# Side-chain swaps in a helical minibinder against CheW

A strand glutamate lent its negative charge to the site examined here on CheW, a chemotaxis protein from Bacillaceae. The site also included nonpolar strand residues and largely polar loops.

Target sequence: MSTNSRMIIFKIANEEYAIDINQVQSIERMQPVTAMPNTSAALIGVTNIRGKVMPLFDLRIILSALPKENNDDTRIILVEFQGKSMGIVVDEANEVLEISHDNIQKPSFTVESDTFIKGVATLEKRLLILIDIEKLITNENVKGDMEHLQSFINEELPSN

Starting 75-residue minibinder: QTRAERIERRLSRRREDLFRLALSLSDKNREAFERLMDRLERILDASGDDVDNEEVRRQLTEAFLDFFEEAERSQ

Here is the predicted structure of the unmutated complex.
Amino acid sequence: MSTNSRMIIFKIANEEYAIDINQVQSIERMQPVTAMPNTSAALIGVTNIRGKVMPLFDLRIILSALPKENNDDTRIILVEFQGKSMGIVVDEANEVLEISHDNIQKPSFTVESDTFIKGVATLEKRLLILIDIEKLITNENVKGDMEHLQSFINEELPSN
Amino acid sequence: QTRAERIERRLSRRREDLFRLALSLSDKNREAFERLMDRLERILDASGDDVDNEEVRRQLTEAFLDFFEEAERSQ
């Protein structure tokens, strides 16, 4: 039995990316956003999705793409890692593919890099760039913004 | 500065990451990687300063796709 992964496919600047579906909580349309002060350009702010307040990051900025204006195709992908949730904004996300591990190519040695790419898959003449959610969340800029958010929540919305 | 380093510096950040991945596969795919570098140089040279237009982006994506498809078959 071959090992396959189901992936959420999304686009940024007409390039295709993939995240394992098991790391995705949901895909939402853009929601109203409350800006936070003193954050990196990639942290758009906080948003309320289905009653949960969470940070919203613009993946288009994190990947050093030129962000286009939001439109009806713009989506928020809610991802989870180690009990923490965050939203990432992408240009569109409307496909799920099953990808064989045989079609995934990963580095043959340790790559010292701040990259968020864990590999690529080629399927039906498409290049799919696999995103490493762990590296995304542990990136120094993202990590700092997540810690700032926690302080903001604790000071502004203390738990009773 | 190696040929690979010169090409990498001309790419956008997203494509730098793809190029580094391709480089990590180049020992088992040397001929395909040399063709990738040739193709990237031609695209970048022809584009001049306009490396972010849609046609240039499409050509770059095709070059990487061809490399990774070839690398997959050699595995």
């Amino acid at each position: 039995m071959s090992t396959n992964s189901r992936m959420i496919i999304f686009k940024i600047a007409n390039e295709e990316y993939a995240i394992d579906i098991n790391q995705v909580q949901s895909i939402e349309r853009m929601q109203p956003v409350t800006a936070m002060p003193n954050t990196s350009a990639a942290l758009i702010g906080v948003t309320n999705i289905r009653g949960k307040v969470m940070p919203l990051f613009d993946l288009r900025i994190i990947l050093s793409a030129l962000p286009k204006e939001n439109n009806d195709d713009t989506r928020i992908i809610l991802v989870e890692f180690q009990g923490k949730s965050m939203g990432i904004v992408v240009d569109e996300a409307n496909e799920v593919l099953e990808i064989s591990h045989d079609n995934i190519q990963k580095p043959s040695f340790t790559v010292e890099s701040d990259t968020f790419i864990k590999g690529v898959a080629t399927l039906e003449k498409r290049l799919l760039i696999l995103i490493d959610i762990e590296k995304l969340i542990t990136n120094e800029n993202v990590k700092g913004d997540m810690e700032h958010l926690q302080s903001f929540i604790n000071e502004e919305l203390p738990s009773n | 500065q190696t040929r690979a380093e010169r090409i990498e510096r001309r790419l956008s950040r997203r494509r730098e990451d793809l190029f580094r991945l391709a480089l990590s596969l180049s020992d088992k795919n040397r001929e395909a990687f040399e063709r990738l570098m040739d193709r990237l140089e031609r695209i970048l040279d022809a584009s001049g300063d306009d490396v972010d237009n849609e046609e240039v982006r499409r050509q770059l994506t095709e070059a990487f796709l061809d490399f990774f498809e070839e690398a997959e078959r050699s595995q």

The glutamate, target E15, formed salt bridges with binder R14 and R15, and the binder's second and fourth helices supplied most of the interface. None of these binders was made or assayed, so every structure and binding effect is a prediction. Each variant was built on the running best, and only swaps from improved variants were carried forward.

## L25Q

Binder L25, in the second helix, rested against target Q105. The L25Q form was predicted to grip the target far less tightly. No reliable pose emerged, suggesting that a polar amide could not replace the leucine's nonpolar packing.

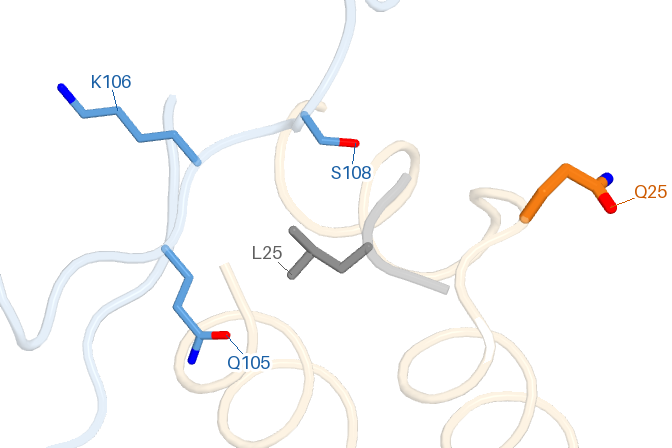
L25Q overlaid on the earlier pose, with the old side chain gray, the new one orange and target Q105, K106 and S108 blue. Dashes in these pictures mark polar contacts in a single prediction; the text goes by what most predictions agree on, which may be fewer bonds.

## E16R+E70V+E72R

Binder E16 and E70 had no steady target partners, while E72, in the fourth helix, hydrogen-bonded to target N103 and T122. Evaluating E16R+E70V+E72R gave a tighter predicted binder than the running best, and all three swaps were kept. R72 still touched target N103 and bonded to T122, while binder R14 and R57 gained bonds to the target backbone. R16 and V70 remained unengaged. Reduced negative charge may have suited this acidic target, although no swap was isolated.

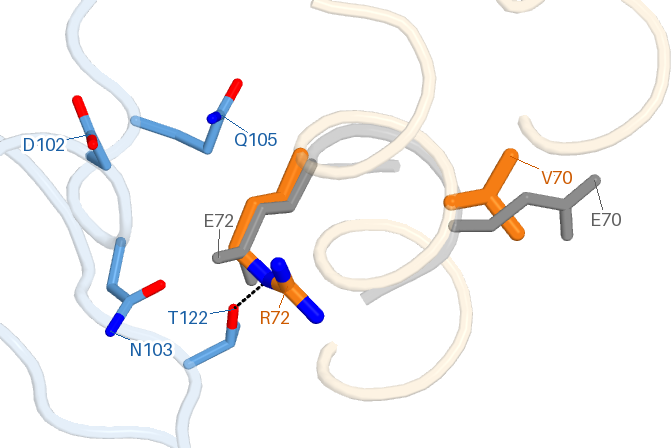
E72R and E70V with target D102, N103, Q105 and T122.

## R14N+D17S

In the second helix, R14 paired with target E15, and D17 hydrogen-bonded to target T115. Against the running best, R14N+D17S was predicted to leave a much poorer binder. Binder N14 bonded to target Y17 instead, and S17 lay against target F116 and I117. Losing the original polar contacts together may have been costly.

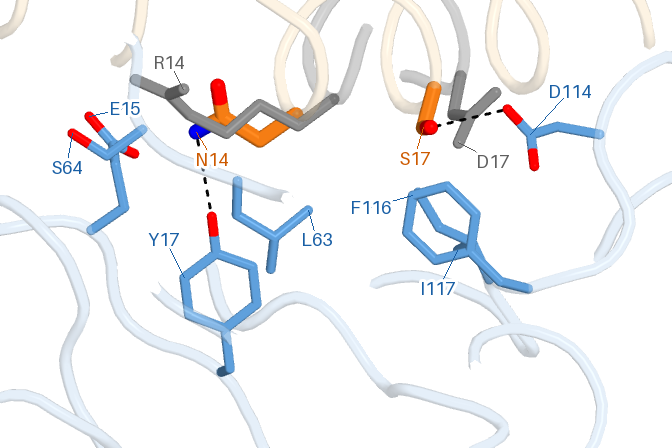
R14N and D17S with target E15, Y17, F116 and I117.

## L18N+F68Y+R72K

Binder L18 touched target I129, F68 covered target Q105 and V120, and R72 bonded to target T122. Edited by L18N+F68Y+R72K, the binder was expected to bind far less strongly. Its placement became uncertain. Adding polar groups to nonpolar contacts was a plausible cause, but the lysine could also have contributed.

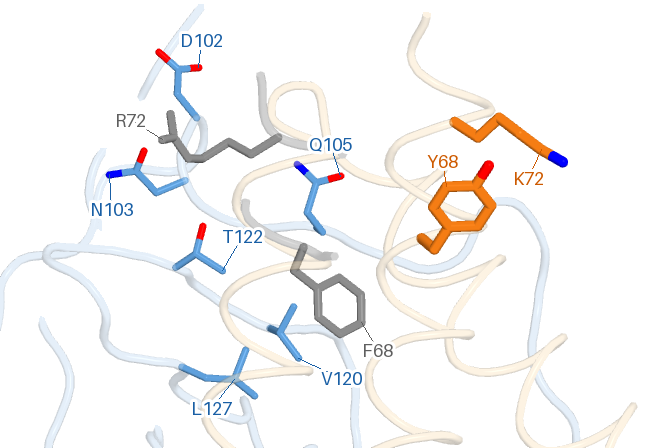
F68Y and R72K overlaid on the earlier pose, with target N103, Q105, V120 and T122.

## R13I+L65F

Binder loop residue R13 bonded to the backbone of target D114, while L65, in the fourth helix, nestled against target T122, K125, R126 and L127. Following R13I+L65F, the complex showed severely impaired predicted binding. No dependable arrangement was found, perhaps because the aromatic ring fitted poorly into the leucine's space.

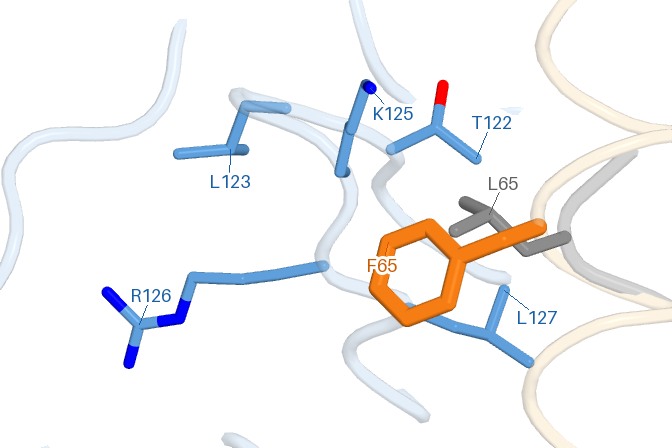
L65F overlaid on the earlier pose, with target T122, K125, R126 and L127.

## L65F+F68V+E69N

Along the fourth helix, L65 and E69 met target T122, and F68 met target Q105 and V120. Placed in the running best, L65F+F68V+E69N shifted computed binding sharply for the worse. All three new residues touched the target, but binder L18 lost target I129 and L21 lost target K106. Redistributing bulk on one helix may have unseated the other.

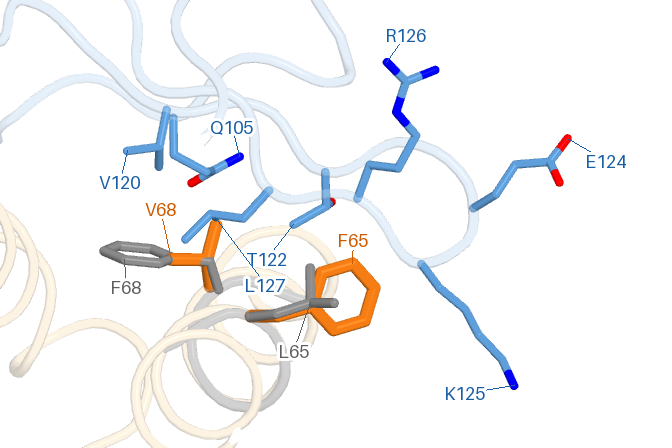
L65F and F68V with target Q105, V120, T122, E124 and L127.

## T61L

Binder T61, in the fourth helix, lay against target L127. The T61L form was predicted to grip the target more tightly and became the running best. L61 leaned on target E15 instead, while binder R13 and R14 settled against the target's L63–A65 stretch. The longer, nonpolar leucine probably reached the carbon portion of the glutamate, which can offer a packing surface despite its charged tip.

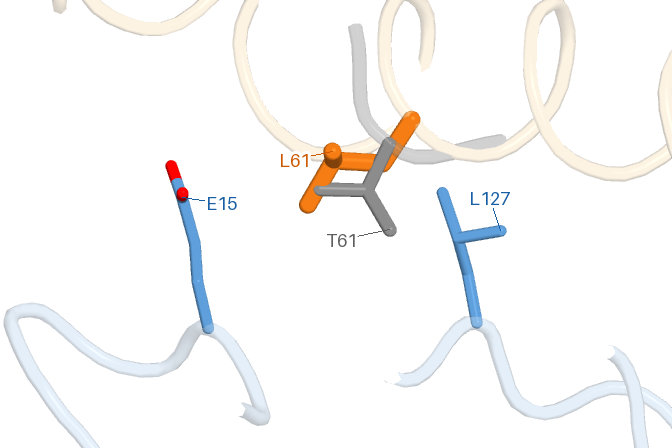
T61L with target E15 and L127.

## R72N

Binder R72 touched target N103 and hydrogen-bonded to T122. When R72N was evaluated, the modelled binder was far looser than the running best. N72 bonded to target N103, Q105 and T122, yet binder S24 lost its hold on the target's P107–F109 loop. The shorter side chain may have drawn the binder toward local hydrogen bonds at the expense of that loop.

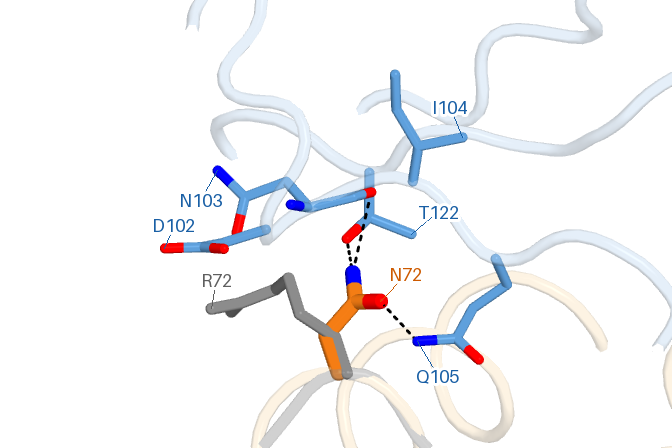
R72N with target N103, Q105 and T122.

## L21E+R57T+E69N

Binder L21, in the second helix, sat among target K106, P107, G119 and V120. R57 bonded to the backbone of target N14, and E69 touched target T122. Relative to the running best, L21E+R57T+E69N was predicted to yield a far poorer binder. It could not be placed with confidence, plausibly because burying a carboxylate in the leucine's niche was unfavorable.

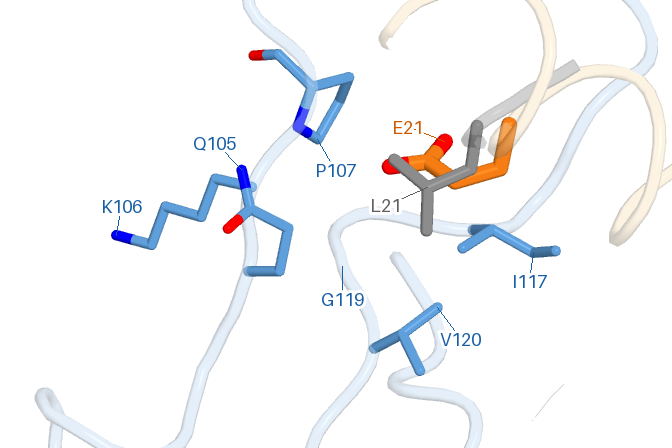
L21E with target K106, P107, G119 and V120.

## R13S+R14V+E69W

Binder R13 touched target S64, R14 paired with target E15, and E69 rested on target T122. With R13S+R14V+E69W, the binder was expected to bind about as strongly, and the running best stood. S13 only grazed the target, V14 met target I117, and W69 stayed on target T122. Binder R57 formed a salt bridge with target E15, possibly compensating for the one lost.

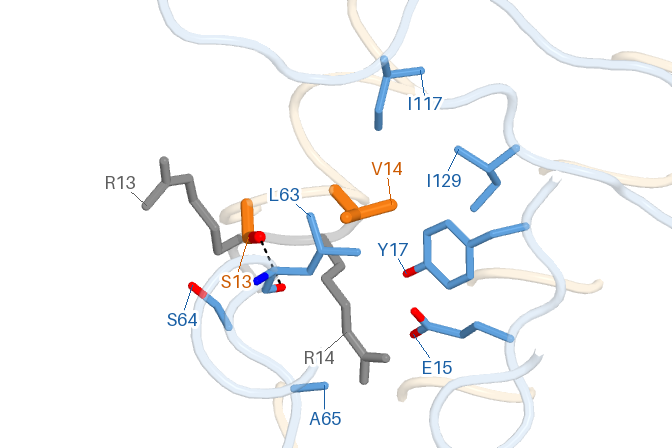
R14V and R13S with target E15, L63, S64 and I117.

## R15A+D17N+L61M

Binder R15 formed a salt bridge with target E15, which L61 also touched, and D17 bonded to target T115. After R15A+D17N+L61M, the modelled complex showed impaired binding. M61 preserved the packing, but A15 had no steady partner and N17 touched target T115 without a hydrogen bond. The missing polar interactions were the likelier cause.

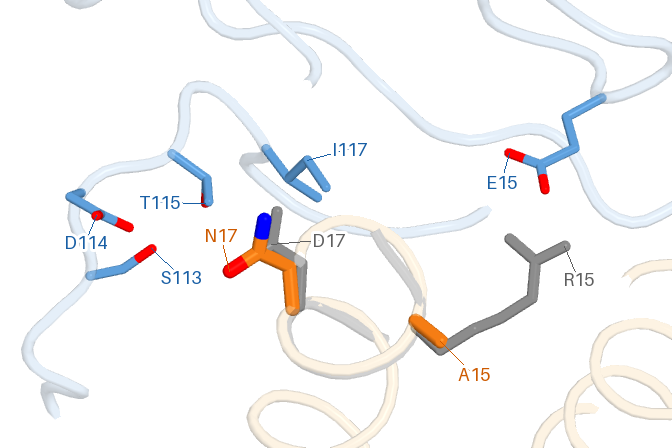
D17N and R15A with target E15, T115 and I117.

## R14P+F67Y

Binder R14, at the start of the second helix, engaged target E15, L63 and A65, whereas F67 had no steady target contact. Introduced into the running best, R14P+F67Y shifted predicted binding favorably, and both swaps were retained. P14 fitted against target E15 and I129, while Y67 remained unengaged. Salt bridges appeared from binder R20 to target D114 and from R57 to target E15, and R13 regained its bond to the backbone of target D114. Proline is often accommodated at a helix start and may have steadied this one, though a contribution from Y67 could not be excluded.

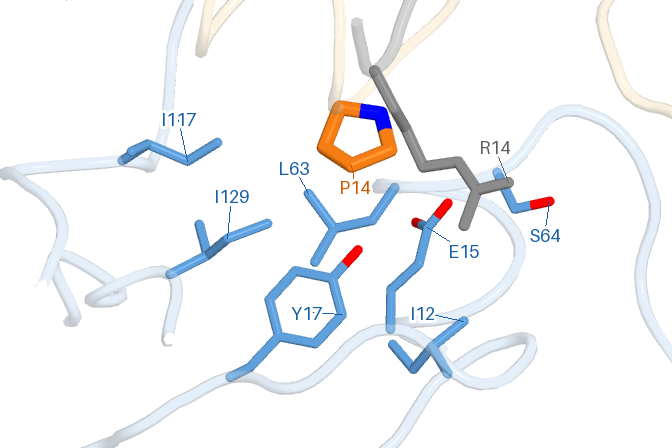
R14P with target E15, Y17, L63 and I129.

## D17T+F64L+Q75L

Binder D17 bonded to target T115, F64 brushed target L127, and the terminal Q75 bonded to target D102 and Q105. The D17T+F64L+Q75L form was computed to hold the target much less tightly. T17 touched only target I117, neither leucine made steady contact, and the links to target D114 disappeared. Losing polar anchors in separate parts of the interface probably contributed.

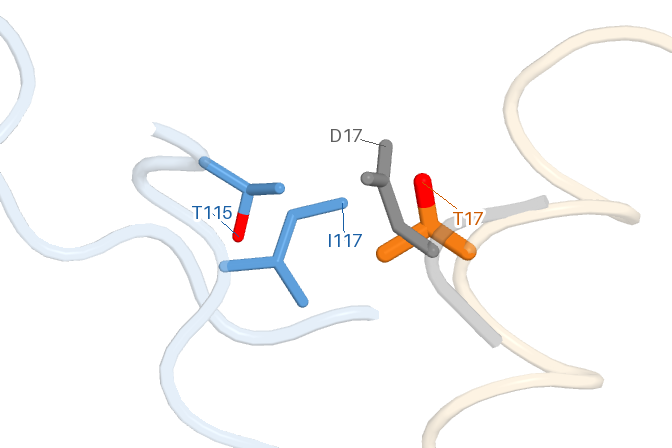
D17T with target T115 and I117.

## L21Q+L25I+E69D

Binder L21 occupied its niche around target P107 and V120, L25 skimmed target Q105, K106 and S108, and E69 touched target T122. Evaluation of L21Q+L25I+E69D gave a much looser predicted binder than the running best. Q21 lost target K106 and G119, I25 and D69 made only glancing contacts, and R57 lost its salt bridge. As with glutamate, polarity at binder position 21 was a likely liability.

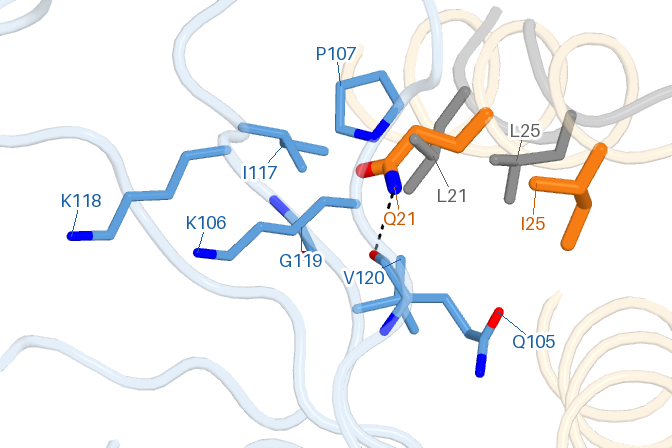
L21Q and L25I with target Q105, K106, P107, G119 and V120.

## P14W+L18V+Q75E

Binder P14 and L18 both touched target I129, while Q75 bonded to target D102 and Q105. Compared with the running best, P14W+L18V+Q75E was predicted to leave a markedly poorer binder. W14 still met target E15 and I129, but V18 moved to target V120 and E75 scarcely reached target Q105. Bonds to target D114 and S108 were lost, suggesting that the altered bulk displaced the second helix.

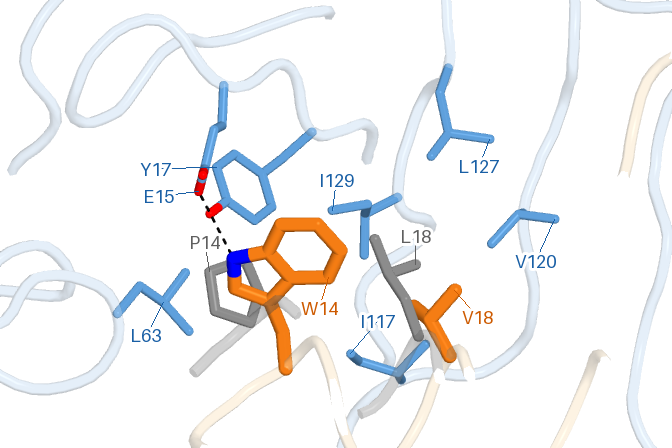
P14W and L18V with target E15, V120 and I129.

## E54Q+R72V

In the fourth helix, E54 hydrogen-bonded to target N14, and R72 to target T122. Carrying E54Q+R72V, the binder was expected to bind much less strongly. Q54 only brushed target N14, while V72 stayed against target N103 and Q105 without bonding to T122. Binder R20 also lost its salt bridge. Packing alone apparently could not replace these polar contacts.

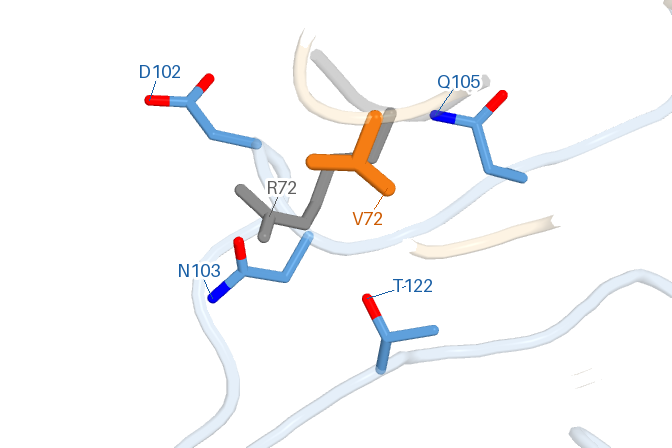
R72V with target N103, Q105 and T122.

## E16R+E70V+E72R+T61L+R14P+F67Y

The best design overall combined these swaps. It was predicted to bind far better than the start, with a confidently modelled interface.

Final sequence: QTRAERIERRLSRPRRDLFRLALSLSDKNREAFERLMDRLERILDASGDDVDNEEVRRQLLEAFLDYFEVARRSQ

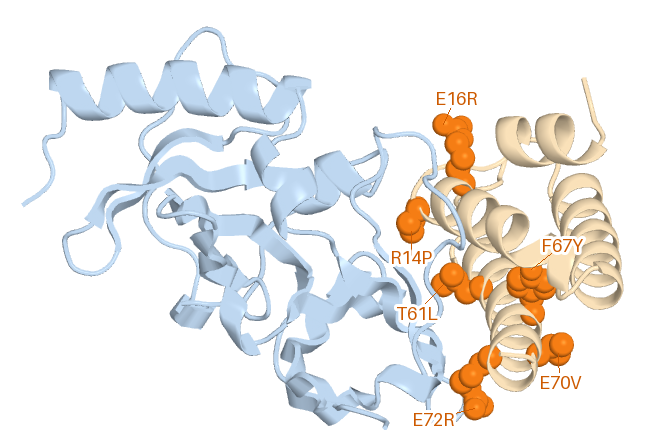
The final complex, with the target pale blue, the binder pale orange and side chains that differ from the start as orange spheres.

The predictions favored a nonpolar binder face built from L18, L21, L65 and F68, covering target P107, V120, L127 and I129. Single swaps supported leucine over glutamine at binder position 25, leucine over threonine at 61, and arginine over asparagine at 72. The other preferences rested on combined swaps and were less certain.

Around that face, the favored design met target E15 with both charge, from R15 and R57, and packing, from P14 and L61. It held the target's D114–T115 loop through R13, D17 and R20, the P107–F109 loop through S24, and the D102–Q105 stretch through R72 and Q75. Binder positions 13, 14 and 69 tolerated some variety. The predictions argued against polar residues at binder positions 18, 21 and 25, phenylalanine at 65, replacing D17, and gaining local contacts at the cost of others across the interface.